# Notebook: a nanobody against a bacterial J domain-containing protein

The target is a J domain-containing protein from Bacteria, and the binder is a nanobody. Residues in both are numbered sequentially along the chains shown.

Target sequence: MASAPIDPLEINALARIMDELDYYQLLNLVPGASTAEVRKAFHASSRDFHPDANRELESPLREQCGRISKRITEAYCVLRDARRRKAYDTKLADSNSLRIQLAEARNSHDEQRRTERSGATAQGRQFHGKAESDLKAGNLAGAIQNIQMALTFEGGNTGFKAMLEELRERQKAES

Starting binder sequence: EVQLVESGGGLVQAGGSLRLSCVASGITSSLFNLAWYRQPPGNERDWVATIGVNLEIYADSVKGRFTVSRDNAKNTLYLQMNSLEPEDTATYYCWDRFNNIWGQGTLVTVSS

A model of the two together, with the target as the first chain:
């Protein structure tokens, strides 16, 4: 019996992430896999996405199978050749280092946004929270006083400064 | 020859947890291409999760609740199922795509 047809849900899940996968992940191989292991993995994966195994699928899913099959073939062509694999492995190692650095930069950015939005100190967060409660209650003057207090603890907080300016303009317009 | 034996199924109340095991015997290289499927009563088998060497993917219906893992020393694939719902009631199978071998299944019943 030929390979069992792959579930449409798995096809879609793989298609959503396949551009982020390296060639070893695409073939389900450990880096350092032998040429024989690469060939065996390629044949198994190729049968899963082969048009004959998936001809009962509707067109969008068949197109995704084609995309996946193309990526699997690309992985095989690189990993089966010693020179191409060596070049790929070097590039992959550099790319993994870059992904780690980007993740660290994103975490720092997210922390900065949280600090700007609600405060970096316990006191800044407390008075910002009070200002927001005052706004929900319609107490514009109270909100201004509380955000001014937050700024005494965090004088450089650009989010608090922006909020204060907005509230003062609103107060002026209401007068 | 690879043989797969599932275990750990049973009756559990909604919101509960179970851990399923799939013990593989035979050639260990087959553990690279294992997946969990389930067959609800009266329905076809549905994909649940796939585990590769450095890749885990899940069906949307179980993402965040189920975790697949592997213990290579024991040749065992696990499926940790948390926050179980009645819709998770099914016979659960492990599948070796590489060798096209299925286990016999283990029944999970989630009571409302």
């Amino acid at each position: 019996m030929a390979s069992a047809p792959i579930d449409p849900l798995e096809i879609n899940a793989l298609a959503r992430i396949m551009d982020e996968l390296d060639y070893y992940q695409l073939l389900n191989l450990v880096p350092g896999a032998s040429t024989a292991e690469v060939r065996k993995a390629f044949h198994a994966s190729s049968r899963d996405f082969h048009p004959d195994a998936n001809r009962e699928l509707e067109s969008p899913l068949r197109e995704q199978c084609g995309r996946i099959s193309k990526r699997i073939t690309e992985a095989y062509c690189v990993l089966r050749d010693a020179r191409r694999r060596k070049a790929y492995d070097t590039k992959l190692a550099d790319s993994n280092s870059l992904r780690i650095q980007l993740a660290e930069a994103r975490n720092s950015h997210d922390e900065q946004r949280r600090t700007e939005r609600s405060g970096a100190t316990a006191q800044g967060r407390q008075f910002h929270g009070k200002a927001e409660s005052d706004l929900k209650a319609g107490n514009l003057a109270g909100a201004i006083q509380n955000i001014q207090m937050a700024l005494t603890f965090e004088g450089g907080n650009t989010g608090f400064k922006a909020m204060l300016e907005e509230l003062r303009e609103r107060q002026k317009a209401e007068s | 020859e690879v043989q797969l034996v599932e275990s750990g199924g049973g009756l559990v109340q909604a919101g509960g947890s179970l851990r399923l095991s799939c013990v593989a015997s035979g050639i260990t290289s087959s553990l690279f291409n294992l997946a969990w499927y389930r067959q609800p009563p009266g329905n076809e088998r549905d994909w649940v999760a796939t585990i590769g060497v450095n890749l885990e993917i899940y069906a949307d219906s179980v993402k965040g609740r189920f975790t697949v893992s592997r213990d290579n020393a024991k040749n065992t694939l696990y499926l940790q199922m948390n926050s179980l719902e009645p819709e998770d009631t099914a016979t659960y199978y492990c599948w070796d795509r590489f060798n096209n071998i299925w286990g016999q299944g283990t029944l999970v019943t989630v009571s409302s």

All structures and binding outcomes below are computed, not measured, and would need experiments to confirm them.

## 1. Asn54 to Phe

The starting binder is the first reference. Its Asn54 sits in CDR2, where its backbone hydrogen-bonds to the target's Gln25. The change puts a large aromatic side chain there.

On this binder, Asn54 to Phe is predicted to bind the target more loosely. The reference stays as it was. The model gives no reliable placement for Phe54, so the contacts cannot explain the result. One possible reason is that Phe has no polar group to offer beside the polar Gln25.

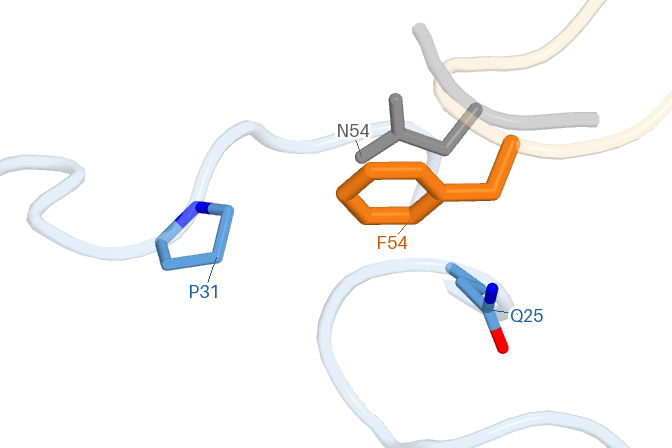
Asn54 to Phe, with the old side chain in gray, the new one in orange, and the target's Gln25 and Pro31 in blue. Throughout, dashed lines are the polar contacts of just the one model drawn; the description keeps to bonds found in a majority of the models.

## 2. Phe32 to Pro, Asn54 to Leu, Arg97 to Ala

This candidate carries three changes. In CDR1, Phe32 makes only slight contact with the target's Asn28. In CDR2, the backbone of Asn54 bonds to Gln25. In CDR3, Arg97 forms salt bridges with the target's Glu10 and Asp48.

Relative to the reference, the predicted affinity of this candidate is greatly lowered, and none of the changes is kept. None of the three new residues is placed with confidence. Ala97 has no charge to pair with the two acidic residues, which probably hurts, but the changes came together and their shares cannot be separated.

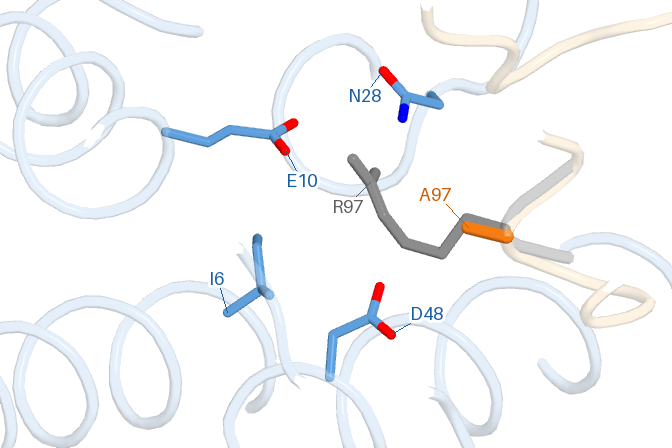
Arg97 to Ala, with the variant laid onto the earlier design's pose, near the target's Ile6, Glu10, Asn28 and Asp48.

## 3. Gly52 to Arg

Gly52 lies in CDR2. Having no side chain, it does little more than brush the target's Asn28. The change introduces a long, positively charged one.

It would seem from the model that Gly52 to Arg leaves affinity for the target much higher. Arg52 joins the reference. Its side chain hydrogen-bonds to the backbone of the target's Leu26 and lies against Asn28. Elsewhere, the binder's Ile57 now touches Ala13, and Arg97 gains hydrogen bonds to the backbone of Ala4. The likely reason is reach: Arg has a long polar side chain where Gly had nothing.

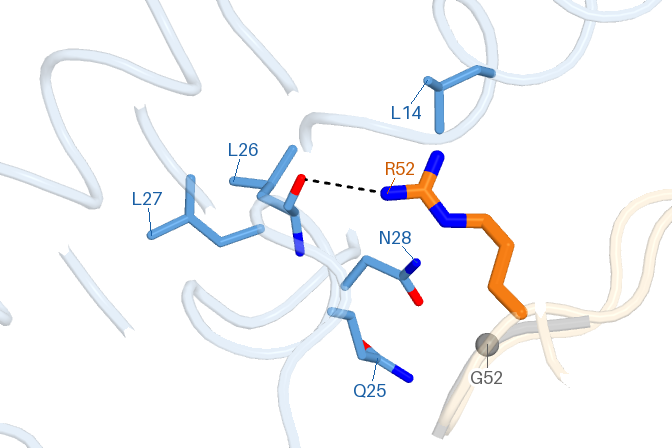
Gly52 to Arg, near the target's Leu14, Gln25, Leu26, Leu27 and Asn28.

## 4. Asn54 to Arg

Position 54 comes up again, now beside Arg52. In the reference, Asn54 still contributes its backbone hydrogen bond to the target's Gln25. The change adds length and a positive charge.

Against the reference, the Arg54 variant is predicted to win on affinity by a plain margin, and it becomes the new reference. The backbone bond to Gln25 remains. The new side chain forms a salt bridge with the target's Asp22 and rests against Gln25 and Pro31. Opposite charges meeting at Asp22 probably account for much of the gain, something neither Asn nor Phe could provide.

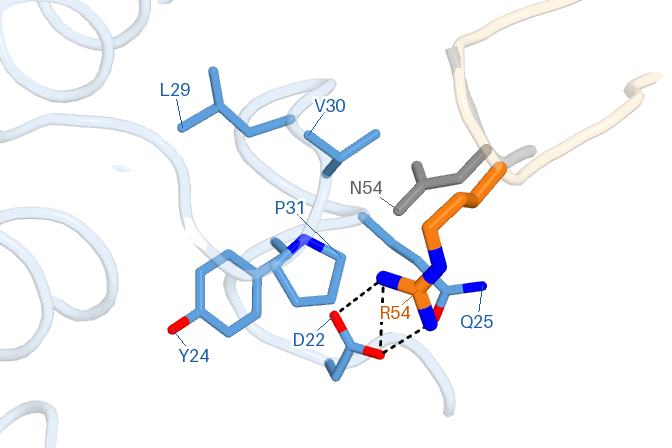
Asn54 to Arg, near the target's Asp22, Tyr24, Gln25, Leu29, Val30 and Pro31.

## 5. Asn33 to Tyr, Val53 to Ile, Ile57 to Leu

Asn33, in CDR1, hydrogen-bonds to the target's Asn28. Val53, in CDR2, touches Asn28 and bonds to it through its backbone. Ile57, also in CDR2, lies against the target's Ala13 and Leu14.

Relative to the reference, the three changes together are predicted to make a plainly better binder, and all three are carried forward. Tyr33 now hydrogen-bonds to Glu10 and lies against it. Ile53 keeps its backbone bond and extends its contact to Leu29 and Val30, while Leu57 adds Ile17. The backbone of Phe32 also gains a bond to Asn28. A few contacts made by Arg54, Leu55 and Arg97 are lost. The larger Tyr and Ile side chains may help by covering more of the target, but no single change can be credited.

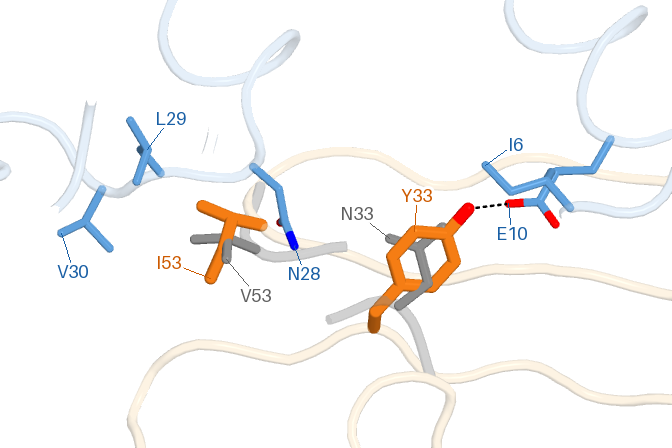
Val53 to Ile and Asn33 to Tyr, near the target's Ile6, Glu10, Asn28, Leu29 and Val30.

## 6. Tyr33 to Asn, Arg52 to Gly, Leu57 to Ile

This candidate returns three positions to their starting residues. In the reference, Tyr33 bonds to the target's Glu10. The side chain of Arg52 bonds to the backbone of both Gln25 and Leu26. Leu57 covers Ala13, Leu14 and Ile17.

On this binder, the three changes are predicted to bind the target far more loosely, so the reference stands. Asn33 holds no lasting contact, Gly52 only grazes Asn28, and Ile57 now lies against Glu10 instead of the nonpolar residues. Arg97 also loses its side-chain bond to the backbone of Ala4. Losing the long polar side chain at 52 is a likely contributor, though this candidate cannot isolate it.

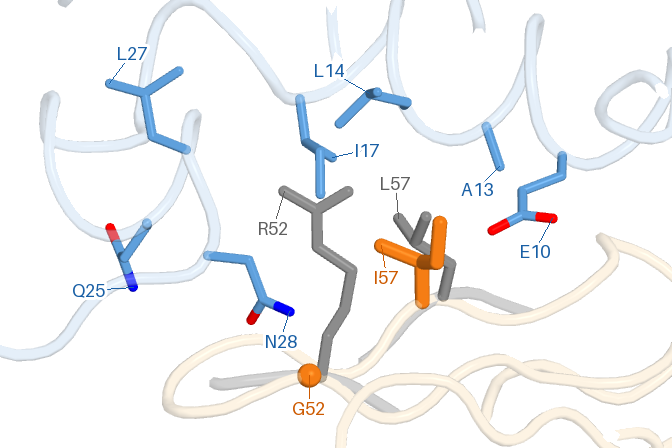
Leu57 to Ile and Arg52 to Gly, near the target's Glu10, Ala13, Leu14, Ile17, Gln25, Leu27 and Asn28.

## 7. Arg52 to Lys

This candidate changes position 52 alone. Arg52 bonds to the backbone of the target's Gln25 and Leu26 and lies against Asn28. Lys keeps the positive charge but has a different, smaller polar end.

Relative to the reference, the predicted affinity of this candidate is greatly lowered, and Arg52 stays. Lys52 still touches Asn28, but both bonds to the target's backbone are gone, and Tyr33 no longer lies against Glu10. Positive charge alone therefore does not seem to be enough here; the hydrogen bonds made by Arg appear to matter.

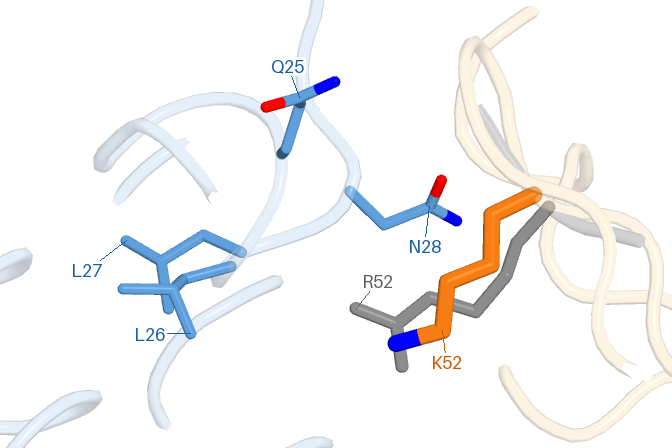
Arg52 to Lys, near the target's Gln25, Leu26, Leu27 and Asn28.

## 8. Thr50 to Ile

Thr50, in CDR2, hydrogen-bonds to the target's Glu10 and lies against it. Ile is also branched but has no polar group.

It would seem from the model that Thr50 to Ile leaves affinity for the target much lower. Thr50 is retained. Ile50 still touches Glu10 but cannot hydrogen-bond to it. Tyr37 of the binder gains a bond to the target's Asp7, which evidently does not compensate. The likely cost is a nonpolar side chain facing a charged one.

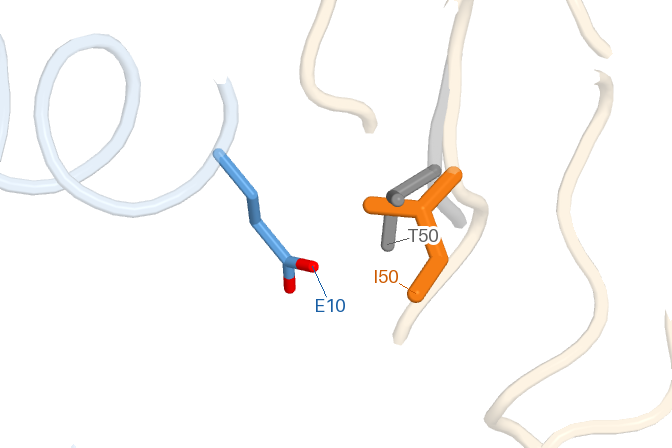
Thr50 to Ile, near the target's Glu10.

## 9. Ser30 to Gly, Arg52 to Gly, Asn100 to Asp

Ser30, in CDR1, has no lasting contact with the target. Arg52 makes its bonds to the backbone of Gln25 and Leu26. Asn100, in CDR3, lightly touches the target's Ala4.

Against the reference, this triple variant is predicted to lose on affinity by a large margin, and nothing is carried forward. The binder shifts on the target. Gly52 loses the bonds that Arg52 made, and Tyr33 loses its contacts with Glu10. Positions 30 and 100 touch the target no more than before. The missing Arg side chain is the most visible loss, but the other two changes may contribute.

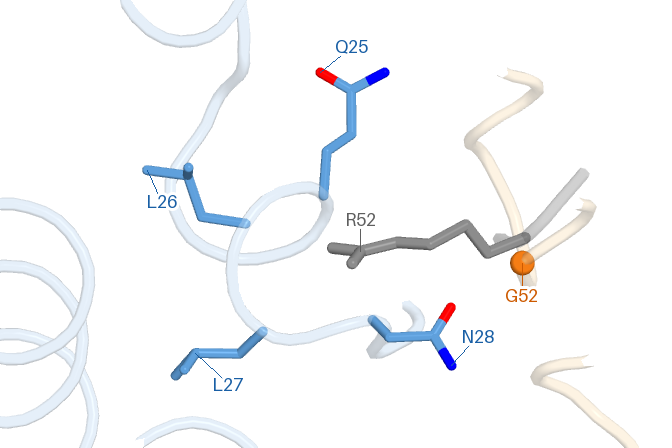
Arg52 to Gly, near the target's Gln25, Leu26, Leu27 and Asn28.

## 10. Tyr33 to Asn, Leu55 to Phe, Leu57 to Met

Tyr33 bonds to the target's Glu10. Leu55, in CDR2, lies against Leu21. Leu57 covers Ala13, Leu14 and Ile17.

Relative to the reference, these changes are predicted to make a plainly poorer binder, and the reference is kept. The pose shifts. Phe55 reaches Ile17, Leu21 and Gln25, and Met57 keeps the old contacts while adding Glu10. Asn33, however, makes only faint contact with Asn28. Arg52 swaps its bonds to the target's backbone for a salt bridge with Glu10. Added nonpolar contact seems not to repay those polar losses, although the three effects cannot be separated.

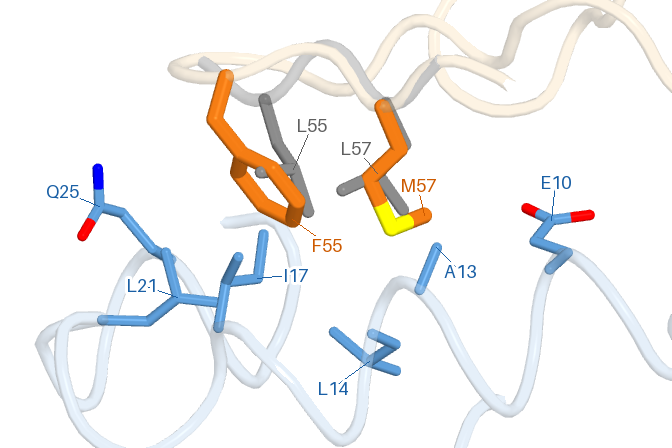
Leu57 to Met and Leu55 to Phe, with the old binder laid onto the new pose, near the target's Glu10, Ala13, Leu14, Ile17, Leu21 and Gln25.

## 11. Arg52 to Thr

Position 52 is again changed alone. Arg52 has its two bonds to the target's backbone and its contact with Asn28. Thr is polar but short and uncharged.

On this binder, Arg52 to Thr is predicted to bind the target far more loosely, and Arg52 remains. Thr52 is not placed reliably, so its contacts cannot be read. It is probably too short to replace what Arg reaches.

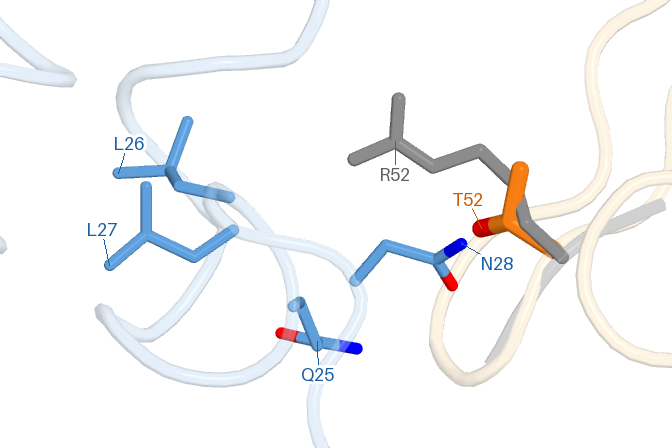
Arg52 to Thr, with the variant laid onto the earlier design's pose, near the target's Gln25, Leu26, Leu27 and Asn28.

## 12. Thr50 to His

Thr50 hydrogen-bonds to the target's Glu10 and lies against it. His can also form hydrogen bonds, but it is bulkier and carries a ring.

Relative to the reference, the predicted affinity of this candidate is greatly lowered, so Thr50 stays. The model offers no dependable position for His50, and the contacts leave the result unexplained. The extra size may be the difficulty.

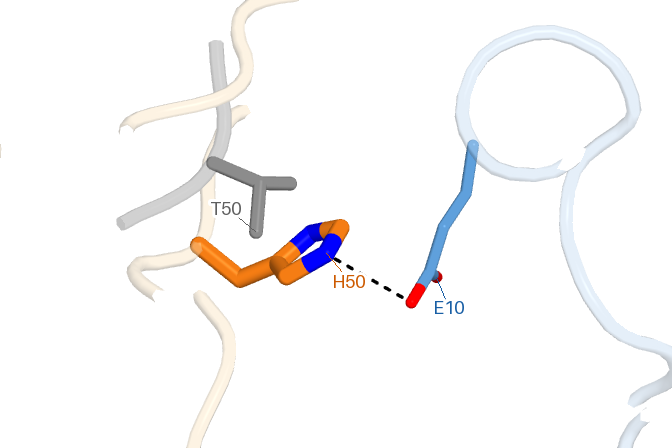
Thr50 to His, near the target's Glu10.

## 13. Ser29 to Gly, Phe32 to Lys, Leu34 to Met

All three positions are in CDR1. Ser29 and Leu34 have no lasting contact with the target. Phe32 bonds to Asn28 through its backbone.

It would seem from the model that these changes leave affinity for the target about where it was. The reference is not replaced. Lys32 keeps the backbone bond to Asn28, and positions 29 and 34 still make no steady contact. Ile53 loses its touch on Val30. The likely reason for the small effect is that the bond at 32 does not depend on the side chain.

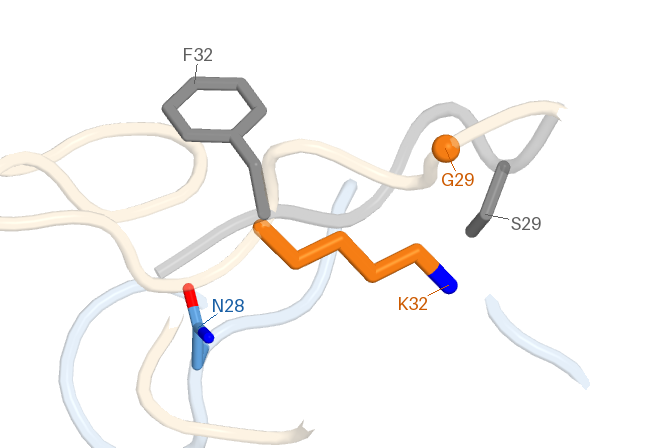
Phe32 to Lys and Ser29 to Gly, near the target's Asn28.

## 14. Thr50 to Lys

Thr50 again starts with its hydrogen bond to the target's Glu10. Lys brings a positive charge towards that acidic residue, on a much longer side chain.

Against the reference, the Lys50 variant is predicted to lose on affinity by a large margin, and Thr50 is kept. Lys50 does form a salt bridge with Glu10, but the pose shifts. The backbone bond from Phe32 to Asn28 disappears, as do Tyr33's packing against Glu10 and Trp47's contact with Leu9. The longer side chain probably gains its charge pair at the expense of the surrounding fit.

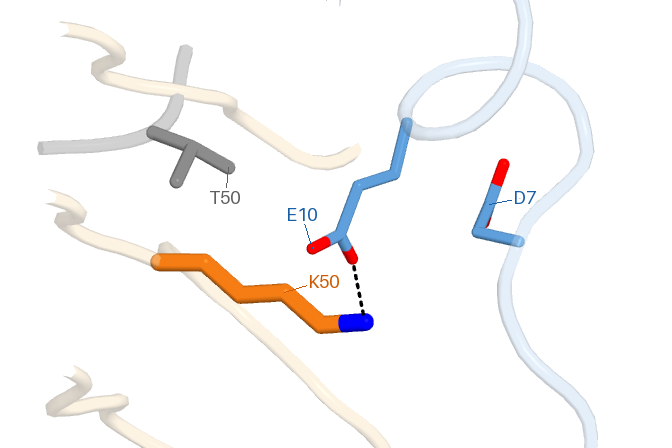
Thr50 to Lys, near the target's Asp7 and Glu10.

## 15. Leu57 to Ser

Leu57 lies against the target's Ala13, Leu14 and Ile17. Ser is smaller and polar.

Relative to the reference, Leu57 to Ser is predicted to make a much poorer binder, and Leu57 stays. Ser57 only skims Glu10 and Ala13, and the pose shifts. Thr28 and Ser30 of the binder gain bonds to the target's Glu37, but the backbone bond from Phe32 to Asn28, Trp47's contact with Ala13 and Arg52's bond to the backbone of Gln25 are lost. A small polar side chain is probably a poor match for this nonpolar patch.

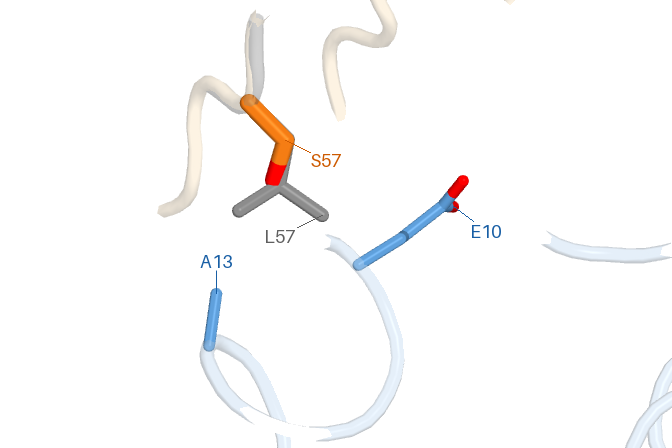
Leu57 to Ser, with the old binder laid onto the new pose, near the target's Glu10 and Ala13.

## The best design and what this target wants

The best design is the reference set by candidate 5, which carries Tyr33, Arg52, Ile53, Arg54 and Leu57. Its predicted affinity is far higher than that of the starting binder.

Final binder sequence: EVQLVESGGGLVQAGGSLRLSCVASGITSSLFYLAWYRQPPGNERDWVATIRIRLELYADSVKGRFTVSRDNAKNTLYLQMNSLEPEDTATYYCWDRFNNIWGQGTLVTVSS

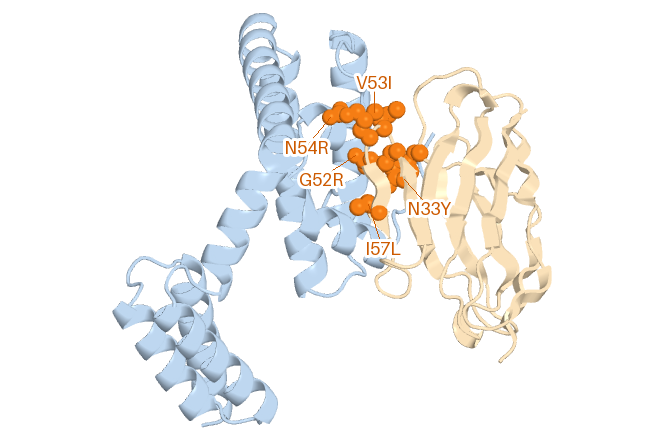
The whole final complex, with the target in pale blue, the binder in pale orange, and the side chains that differ from the start as orange spheres.

The predictions favor a CDR2 that does most of the work. Position 52 wants Arg, whose side chain bonds to the backbone of the target's Gln25 and Leu26; Lys and Thr, each tested alone, are far weaker. Position 50 wants Thr, small and polar beside Glu10. Ile, His and Lys all fail there, so neither nonpolar bulk nor an added positive charge is a substitute. Position 54 favors Arg, which can pair with Asp22, over Asn or Phe.

Position 57 wants a nonpolar side chain against Ala13, Leu14 and Ile17. Ser is clearly unfavorable, while the ranking of Leu, Ile and Met is unsettled because they changed only in company. Tyr33 and Ile53 look useful for the same kind of tentative reason: they arrived together, and the two candidates that returned Tyr33 to Asn also changed other positions. Keeping Arg97 near the target's acidic residues is prudent, though its loss was never tested alone. The side chain at 32 seems freer, since Lys was tolerated there.

Above all, avoid trading the hydrogen bonds around Glu10, Gln25 and Leu26 for extra charge or greasy surface elsewhere.